# Side-chain swaps in a minibinder against a histidine phosphatase family protein

The target was a histidine phosphatase family protein from Nocardioidaceae.

Target sequence: MTLFLVRHGRPLVDPTRPAAEWELDPTAYDDVWALRVSGRLPELAAWFCSPEPKATQTAQLLTDAGVGILDELREQERDTGWHADFEDCVRRAFADPDTAAAPGWEPIAATRDRLLPAVRRVLDVHGDQDVVLVGHGTAWTLLVAELTGRPPDLARWAEMAMPDVLVVP

Starting binder sequence: MLSINELVKKGYIKTPEGRKKLEENPEVRRKAYISVMMVELMMRMRKFLSDEEFEKFYEKFKDKYEEAVEFLSKLGGLSKEDFRLD

Modelled complex:
Amino acid sequence: MTLFLVRHGRPLVDPTRPAAEWELDPTAYDDVWALRVSGRLPELAAWFCSPEPKATQTAQLLTDAGVGILDELREQERDTGWHADFEDCVRRAFADPDTAAAPGWEPIAATRDRLLPAVRRVLDVHGDQDVVLVGHGTAWTLLVAELTGRPPDLARWAEMAMPDVLVVP
Amino acid sequence: MLSINELVKKGYIKTPEGRKKLEENPEVRRKAYISVMMVELMMRMRKFLSDEEFEKFYEKFKDKYEEAVEFLSKLGGLSKEDFRLD
């Protein structure tokens, strides 16, 4: 059993809506399909995704299998405001998990507390299958760190593409 | 989420020939799903945006939208009038 964590494809930025409501950019549809046919994902797996439209639409293109939607897989909650120091905010969030790194952000500990039990339940139920989760960069960086017992890999976080795949053996 | 059965249920595929092409051809299935996603995005944006905002959105994606409509019309046995945005 292997866990595959997929970051959604590039979203269509819509300034009239919160980022959590953004949809997959039509110019990114082919990039997501390229991932599907790349051989990087398992042919047979249990599939789940974040409820955010960019993630559900990414999952739509990646598989014909049924996909469970889990609210717990949503990204670290953030306000929609511009942060010139966004990368530093993310680094501070991981360095001090119990404190909001910026106004309107949830602490990373809150993200962990909803994300980790839900993923462990999925892995327990599907222990004899490969599992694919479609979601978000910060959530996946946190999840890998928690499951492996290693520090969060912020270099990988900064380099993560849209879409991208992290593999947890 | 979309499937061949869901495309038929939603009315995108009205002919047995279109359904058979979807079942037999992964590239046709890819284009069909992409085309439906583009069409449904355009319909949602028409609903939620002002006329002025929608015109800008439409101009940005009209080539992809028109390609999607053309593909689905031929595949599903539909006409372009089935995809009206007014």
């Amino acid at each position: 059993m292997t866990l595959f964590l997929v970051r959604h494809g590039r979203p269509l930025v819509d300034p009239t809506r919160p980022a959590a409501e953004w949809e997959l950019d039509p110019t990114a549809y082919d990039d997501v399909w390229a991932l599907r046919v790349s051989g990087r994902l398992p042919e047979l797996a249990a599939w789940f995704c974040s409820p955010e439209p960019k993630a559900t639409q990414t999952a739509q293109l990646l598989t014909d299998a049924g996909v469970g939607i889990l609210d717990e897989l949503r990204e670290q909650e953030r306000d929609t405001g511009w942060h010139a120091d966004f990368e530093d905010c993310v680094r501070r969030a991981f360095a001090d998990p119990d404190t909001a790194a910026a106004p309107g952000w949830e602490p990373i500990a809150a993200t962990r507390d909803r994300l980790l039990p839900a993923v462990r339940r999925v892995l327990d139920v599907h222990g004899d299958q490969d599992v694919v989760l479609v979601g978000h960069g910060t959530a996946w960086t946190l999840l890998v760190a928690e499951l492996t017992g290693r520090p969060p890999d912020l270099a990988r976080w900064a380099e993560m593409a849209m879409p991208d795949v992290l593999v947890v053996p | 989420m979309l499937s061949i059965n869901e495309l038929v249920k939603k009315g995108y595929i009205k002919t047995p020939e279109g359904r058979k092409k979807l079942e037999e051809n992964p590239e046709v299935r890819r284009k069909a799903y992409i085309s439906v996603m583009m069409v449904e995005l355009m319909m949602r944006m028409r609903k939620f945006l002002s006329d002025e905002e929608f015109e800008k959105f439409y101009e940005k994606f009209k080539d992809k939208y028109e390609e999607a409509v053309e593909f689905l019309s031929k595949l599903g046995g539909l006409s372009k009038e089935d995809f009206r945005l007014d």

Every structure and outcome here came from computational prediction, and none was measured at the bench.

## Candidate 1: Arg44Thr + Glu53Phe

Given Arg44Thr + Glu53Phe, the candidate was expected to bind far more weakly than the starting design, which remained the current lead. Binder Arg44, on helix 3, had formed a salt bridge with target Glu23, while Glu53, on helix 4, only grazed target Thr16. After the swaps, the binder could not be placed reliably. Threonine is short and uncharged, so the lost bridge was a plausible cause, though neither swap was tested alone.

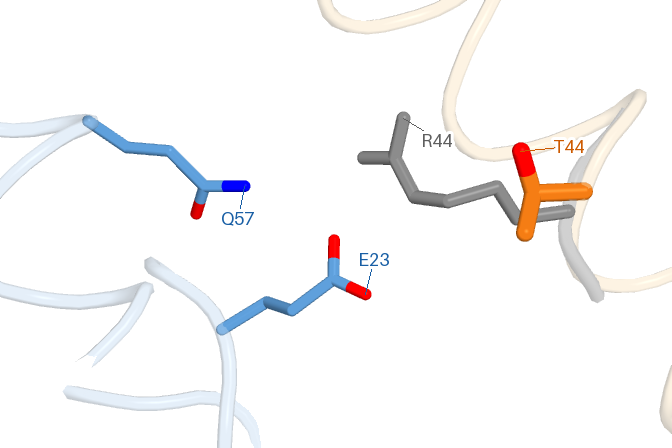
Arg44Thr overlaid on the earlier pose near target Glu23 and Gln57, with the old side chain gray, the new one orange and target residues blue. In every panel, a dashed line is a polar contact in that particular model; the description keeps to bonds found in a majority of the models.

## Candidate 2: Arg29Pro + Phe61Val

Against the current lead, Arg29Pro + Phe61Val was predicted to leave a much poorer binder, and both swaps were dropped. On binder helix 3, proline lost Arg29's salt bridge to target Asp64. On helix 4, Phe61 had rested against target Leu12 and Pro26, whereas valine only brushed Pro26. Either loss could have mattered, as could proline's tendency to disrupt helices.

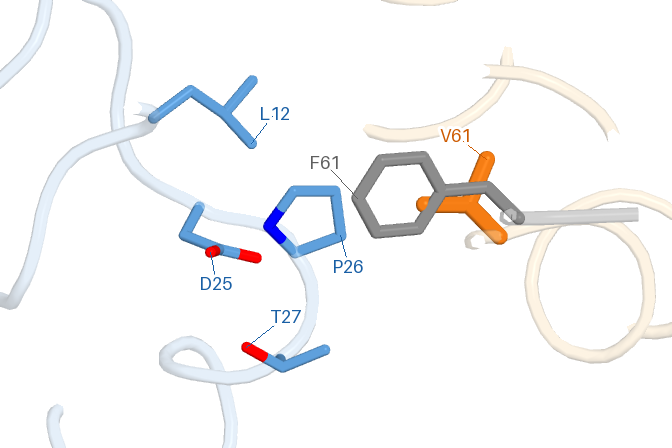
Phe61Val beside target Leu12, Asp25, Pro26 and Thr27.

## Candidate 3: Lys62Arg

Carrying Lys62Arg, the design was predicted to bind about as well as the current lead, and the swap was not kept. Neither side chain at this helix 4 position made lasting contact with the target, so exchanging one positive charge for another presumably changed little.

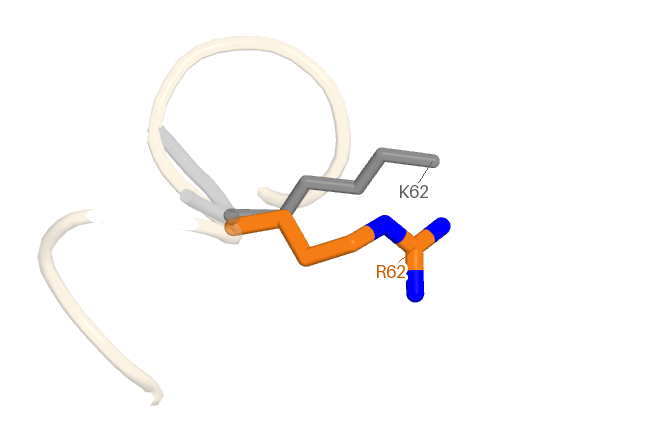
Lys62Arg, with no target residue near enough to draw.

## Candidate 4: Met37Ile

In the Met37Ile candidate, modelled binding was weaker than in the current lead, so methionine stayed. From helix 3, it had reached target Tyr29, Gln57 and Leu61. Isoleucine lost Leu61, and binder Lys64 also parted from target Thr27. A long, flexible side chain seemed to span this patch better than a shorter, branched one.

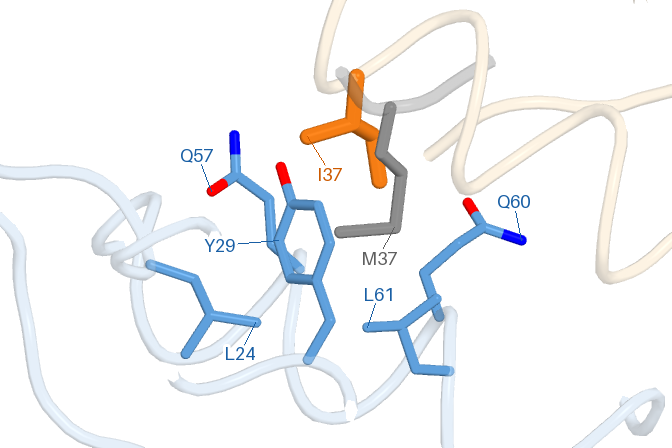
Met37Ile among target Tyr29, Gln57, Gln60 and Leu61.

## Candidate 5: Arg44Tyr

Arg44Tyr made for a far poorer predicted binder than the current lead and was discarded. Where arginine had paired with target Glu23, tyrosine offered no positive charge, and no dependable bound arrangement emerged. This single swap showed that Arg44 mattered and, together with Candidate 1, pointed to its charge as the reason.

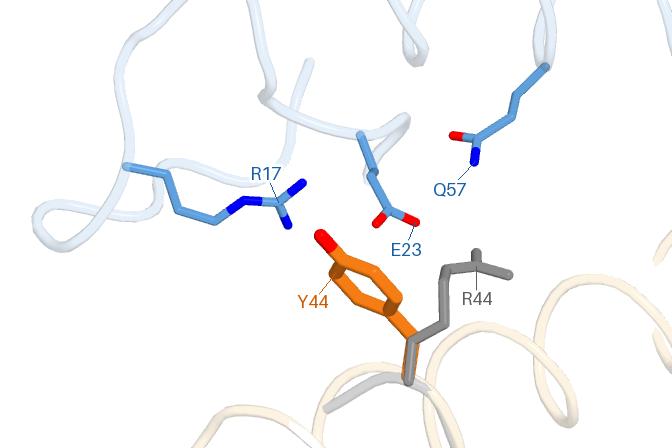
Arg44Tyr overlaid on the earlier pose near target Arg17, Glu23 and Gln57.

## Candidate 6: Met1Tyr + Arg30Met

Given Met1Tyr + Arg30Met, the candidate was expected to fall short of the current lead in binding, and it was set aside. In the binder's opening loop, tyrosine kept target Gln60 and Val67, lost Ala59 and hydrogen-bonded to the backbone of Ala65. On helix 3, Met30 lay against target Trp33, Arg36 and Leu61 but lacked arginine's salt bridge to target Asp30. Binder Tyr33 also gained target Gln60. The new contacts apparently did not repay the losses, though the cost could not be assigned to either swap.

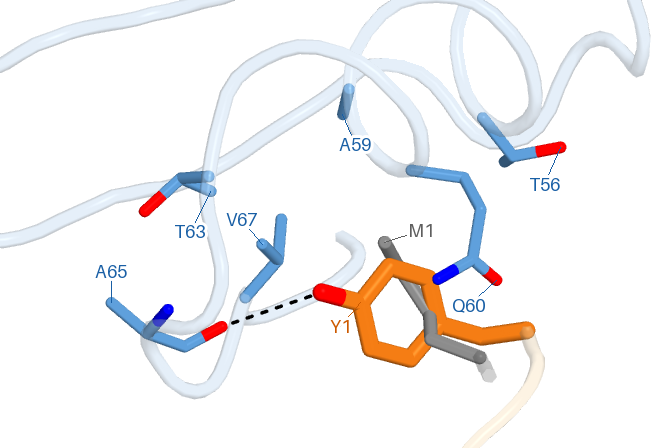
Met1Tyr near target Ala59, Gln60, Ala65 and Val67.

## Candidate 7: Met38Ile + Ser73Ala

Against the current lead, Met38Ile + Ser73Ala was predicted to give a better binder, and both swaps were carried forward. On helix 3, Met38 had leaned on target Pro26, whereas isoleucine met target Tyr29, whose ring suits a nonpolar partner. Position 73, on helix 4, had no lasting target contact before or after. The gain may have come from the new packing, from alanine's preference for helices, or from both.

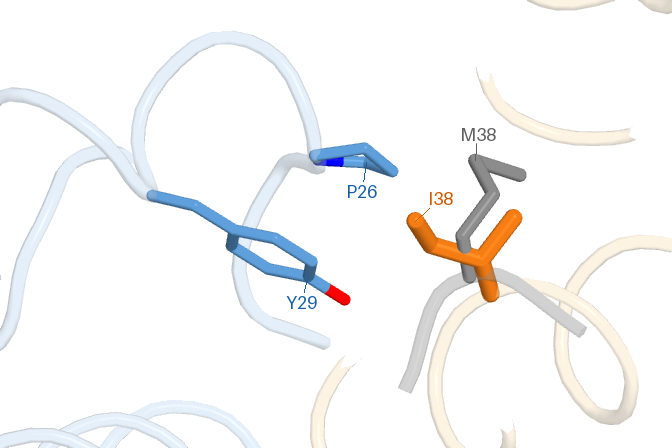
Met38Ile beside target Pro26 and Tyr29.

## Candidate 8: Ile34Phe

Carrying Ile34Phe, the design was predicted to bind much more weakly than the current lead, so isoleucine stayed. This helix 3 residue had nestled against target Tyr29 and Leu61, but with phenylalanine the binder's placement became uncertain. Both side chains are hydrophobic, which suggested that the ring's size or shape was the difficulty.

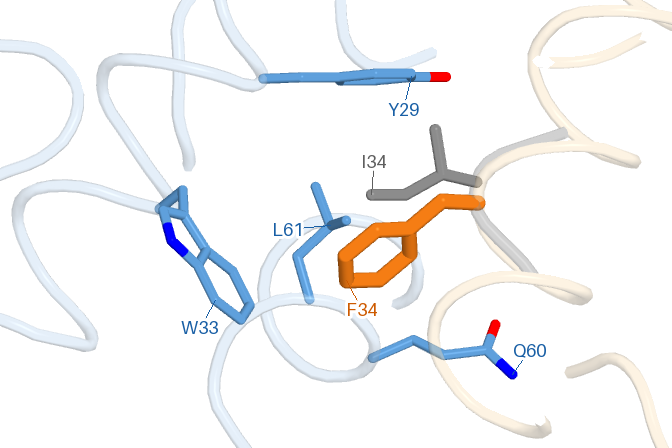
Ile34Phe among target Tyr29, Trp33, Gln60 and Leu61.

## Candidate 9: Phe48Lys

In the Phe48Lys candidate, computed binding was stronger, and this design became the current lead. Both side chains at this helix 3 position lay against target Arg17, and lysine brought a like charge close to it, so the local contacts did not explain the gain. The binder also shifted: its Arg30 formed a salt bridge with target Asp30, while its Ile34 and Lys64 lost target Leu61 and Pro26, respectively. The benefit may have come from that resettling.

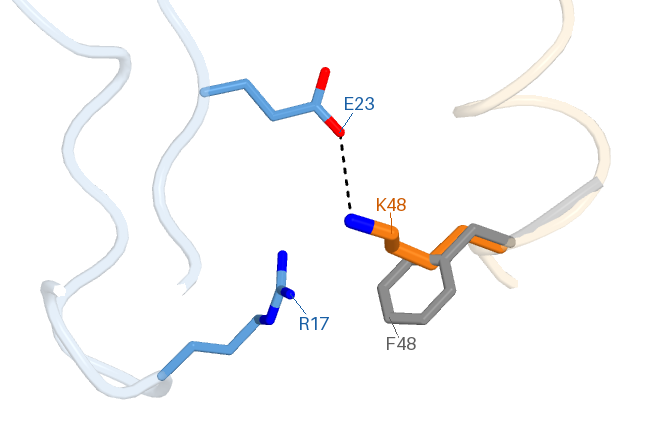
Phe48Lys near target Arg17 and Glu23, with the old binder overlaid on the new pose.

## Candidate 10: Arg30Tyr + Phe61Ile

Arg30Tyr + Phe61Ile produced a far poorer predicted binder than the current lead and was not kept. Binder Arg30 had bridged to target Asp30 and rested on Trp33, but tyrosine only skimmed target Thr56 and Gln60. The binder moved, and its residue 61 left target Leu12 and Pro26 for Trp33. Two likely anchors had gone at once, so their effects could not be separated.

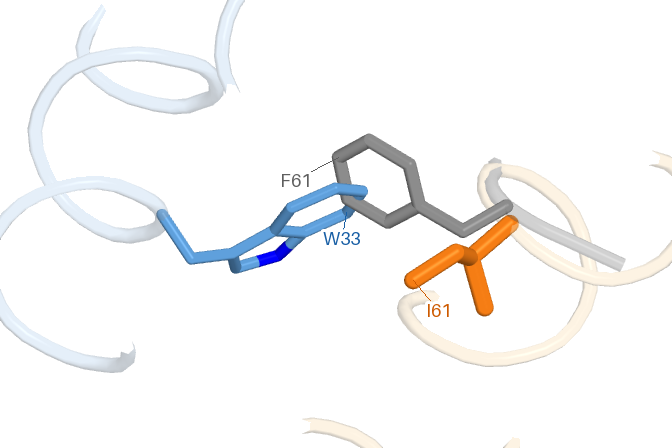
Phe61Ile near target Trp33, with the old binder overlaid on the new pose.

## Candidate 11: Ile34Tyr + Phe57Met

Given Ile34Tyr + Phe57Met, the candidate was expected to bind less well than the current lead, and it was dropped. Binder position 34 still touched target Tyr29, and position 57, on helix 4, still touched target Leu12, so the contacts offered no explanation. A ring at 34 may again have fitted poorly, or methionine may have covered the leucine less well.

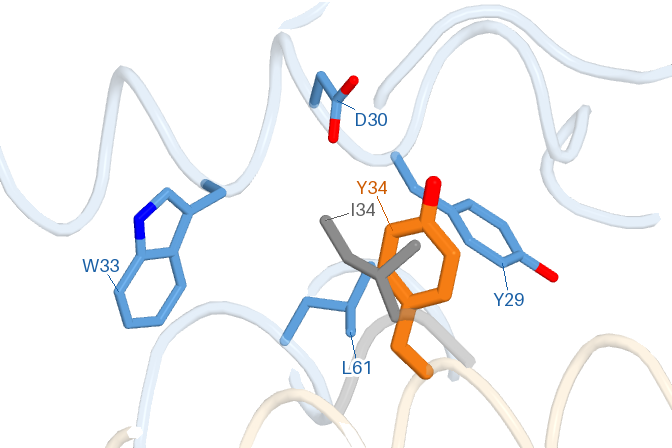
Ile34Tyr among target Tyr29, Asp30, Trp33 and Leu61.

## Candidate 12: Leu2Asn + Ile34Arg

Against the current lead, Leu2Asn + Ile34Arg was predicted to weaken binding greatly, and neither swap was kept. Leu2, in the binder's opening loop, had only glanced off target Gln60, Leu61, Thr63 and Asp64, while Ile34 sat against target Tyr29. The candidate gave no trustworthy complex. A long, charged side chain at a nonpolar contact seemed the likelier cause, although Asn2 could have contributed.

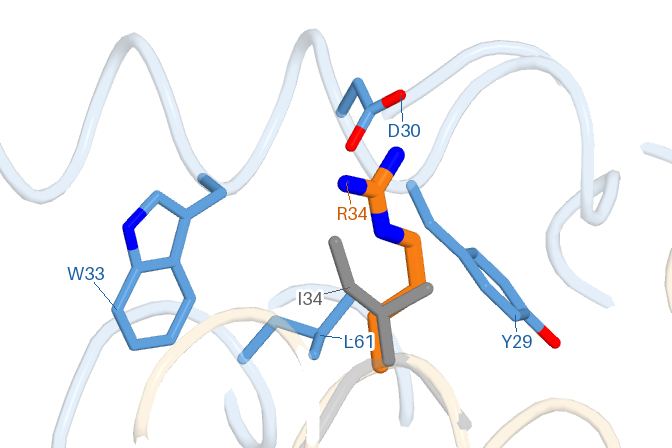
Ile34Arg overlaid on the earlier pose near target Tyr29, Asp30, Trp33 and Leu61.

## Candidate 13: Arg30Val + Met45Arg

Carrying Arg30Val + Met45Arg, the design was predicted to bind about as well as the current lead and did not replace it. Valine kept target Trp33 but gave up the bridge to Asp30. Further along helix 3, Arg45 turned methionine's simple contact with target Glu23 into a salt bridge. Binder Lys48 also paired with target Asp14, and binder Tyr33 and Ile34 gained target Gln60 and Leu61, respectively. Gains and losses may have cancelled.

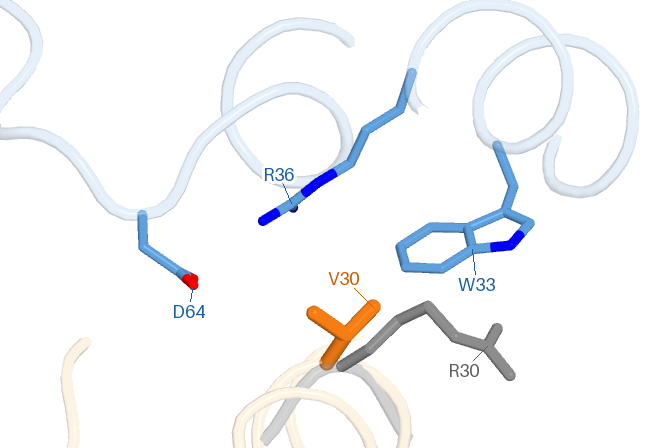
Arg30Val near target Trp33, Arg36 and Asp64, with the old binder overlaid on the new pose.

## Candidate 14: Tyr33Ile

In the Tyr33Ile candidate, modelled binding was far weaker than in the current lead, so tyrosine stayed. On binder helix 3, it had lain against target Trp33, whereas isoleucine touched target Gln60 instead. Tryptophan offers a broad aromatic surface, which a second ring probably covered better than a small, branched side chain could.

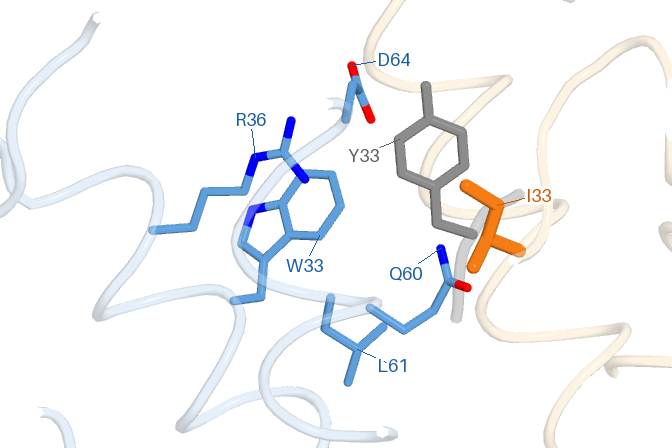
Tyr33Ile among target Trp33, Gln60, Leu61 and Asp64.

## Candidate 15: Met37Leu + Ile38Lys

Met37Leu + Ile38Lys yielded a much poorer predicted binder than the current lead and was discarded. Binder Met37 had spanned target Tyr29, Gln57, Gln60 and Leu61, with Ile38 also against Tyr29. Afterwards, no convincing placement was found. Leucine may have lacked methionine's reach, and lysine may have been costly to bury beside the ring, but their shares were unknown.

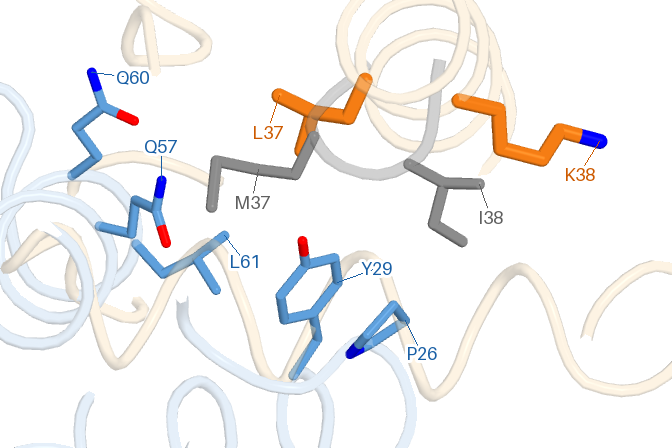
Met37Leu + Ile38Lys overlaid on the earlier pose near target Pro26, Tyr29, Gln57 and Leu61.

## Candidate 16: Lys48Ala + Phe61Ser

Given Lys48Ala + Phe61Ser, the candidate was expected to fall far short of the current lead in binding, and it was set aside. Alanine no longer reached target Arg17, and serine lost target Leu12 and Pro26. As the binder shifted, its Arg30 left target Asp30 and approached the like charge of target Arg36, although binder Ile34 and Lys64 regained target Leu61 and Pro26. Removing Phe61 had again accompanied a large setback, but again with a second swap present.

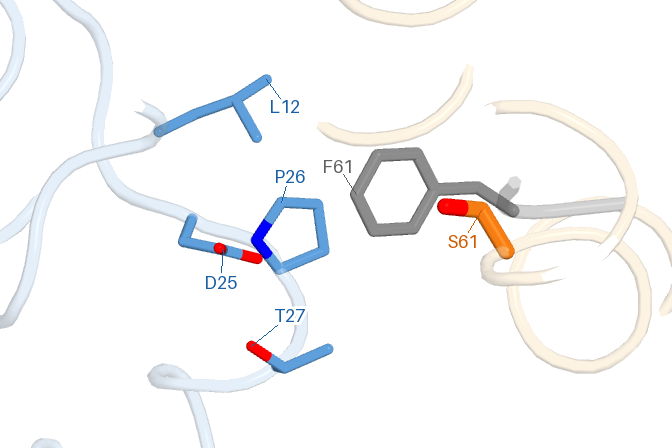
Phe61Ser beside target Leu12, Asp25, Pro26 and Thr27.

## Candidate 17: Leu2Ile + Met45Lys

Against the current lead, Leu2Ile + Met45Lys was predicted to give a better binder, and both swaps were kept. In the opening loop, isoleucine settled against target Gln60, which leucine had only grazed, and binder Met1 gained target Asp64. On helix 3, Lys45 replaced methionine's uncharged contact with a salt bridge to target Glu23. Unlike Candidate 13, this design added the charge while retaining binder Arg30, which may have helped, as may the firmer loop contact.

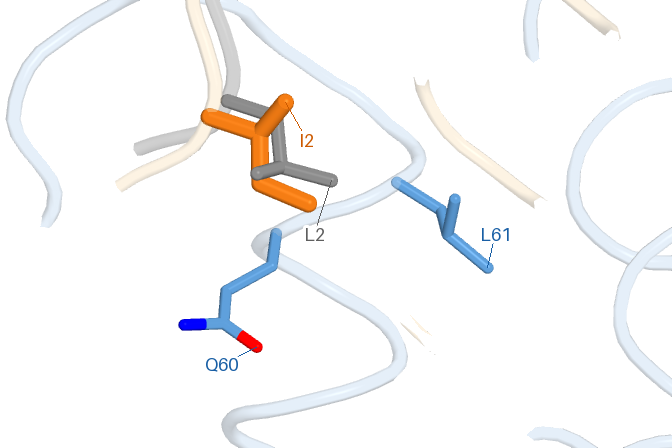
Leu2Ile beside target Gln60 and Leu61.

## What this target wants from a binder

The best design overall was Candidate 17, carrying Leu2Ile + Met38Ile + Met45Lys + Phe48Lys + Ser73Ala. It was predicted to bind far better than the starting design, with a confidently modelled interface.

Final sequence: MISINELVKKGYIKTPEGRKKLEENPEVRRKAYISVMIVELMMRKRKKLSDEEFEKFYEKFKDKYEEAVEFLAKLGGLSKEDFRLD

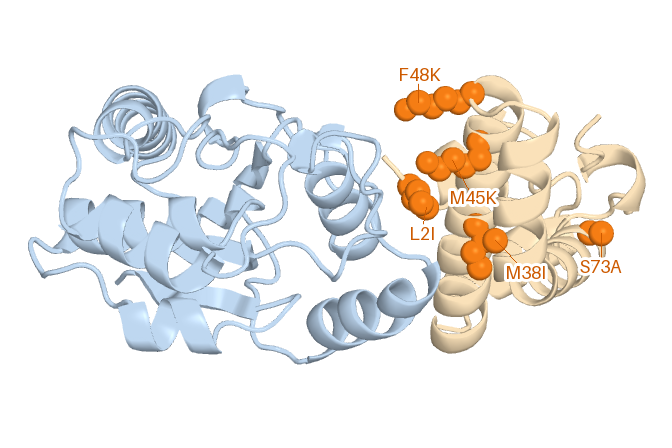
The whole final complex, with the target pale blue, the binder pale orange and side chains that differ from the start as orange spheres.

The predictions favored a nonpolar core on binder helix 3, with Ile34 and Ile38 against target Tyr29 and a flexible Met37 reaching target Tyr29, Gln57 and Leu61. Beside it they favored an aromatic Tyr33, which in the final design lay against target Trp33 and hydrogen-bonded to target Asp64.

Around that core, they favored positive charges facing the target's acids: binder Arg44 and Lys45 at Glu23, and binder Arg30 at Asp30, although Arg30 could be spared in one combination. Binder Lys48 was preferred to phenylalanine for less clear reasons. On helix 4, Phe57 covered target Leu12 and Phe61 covered Leu12 and Pro26, while Ile2 in the loop met target Gln60; the evidence for these three came only from paired swaps.

The predictions argued most directly against a ring at binder position 34, isoleucine at 33 or 37, and loss of the charge at 44. Paired swaps also cautioned against positive charges at 34 or 38, proline at 29 and smaller side chains at 61.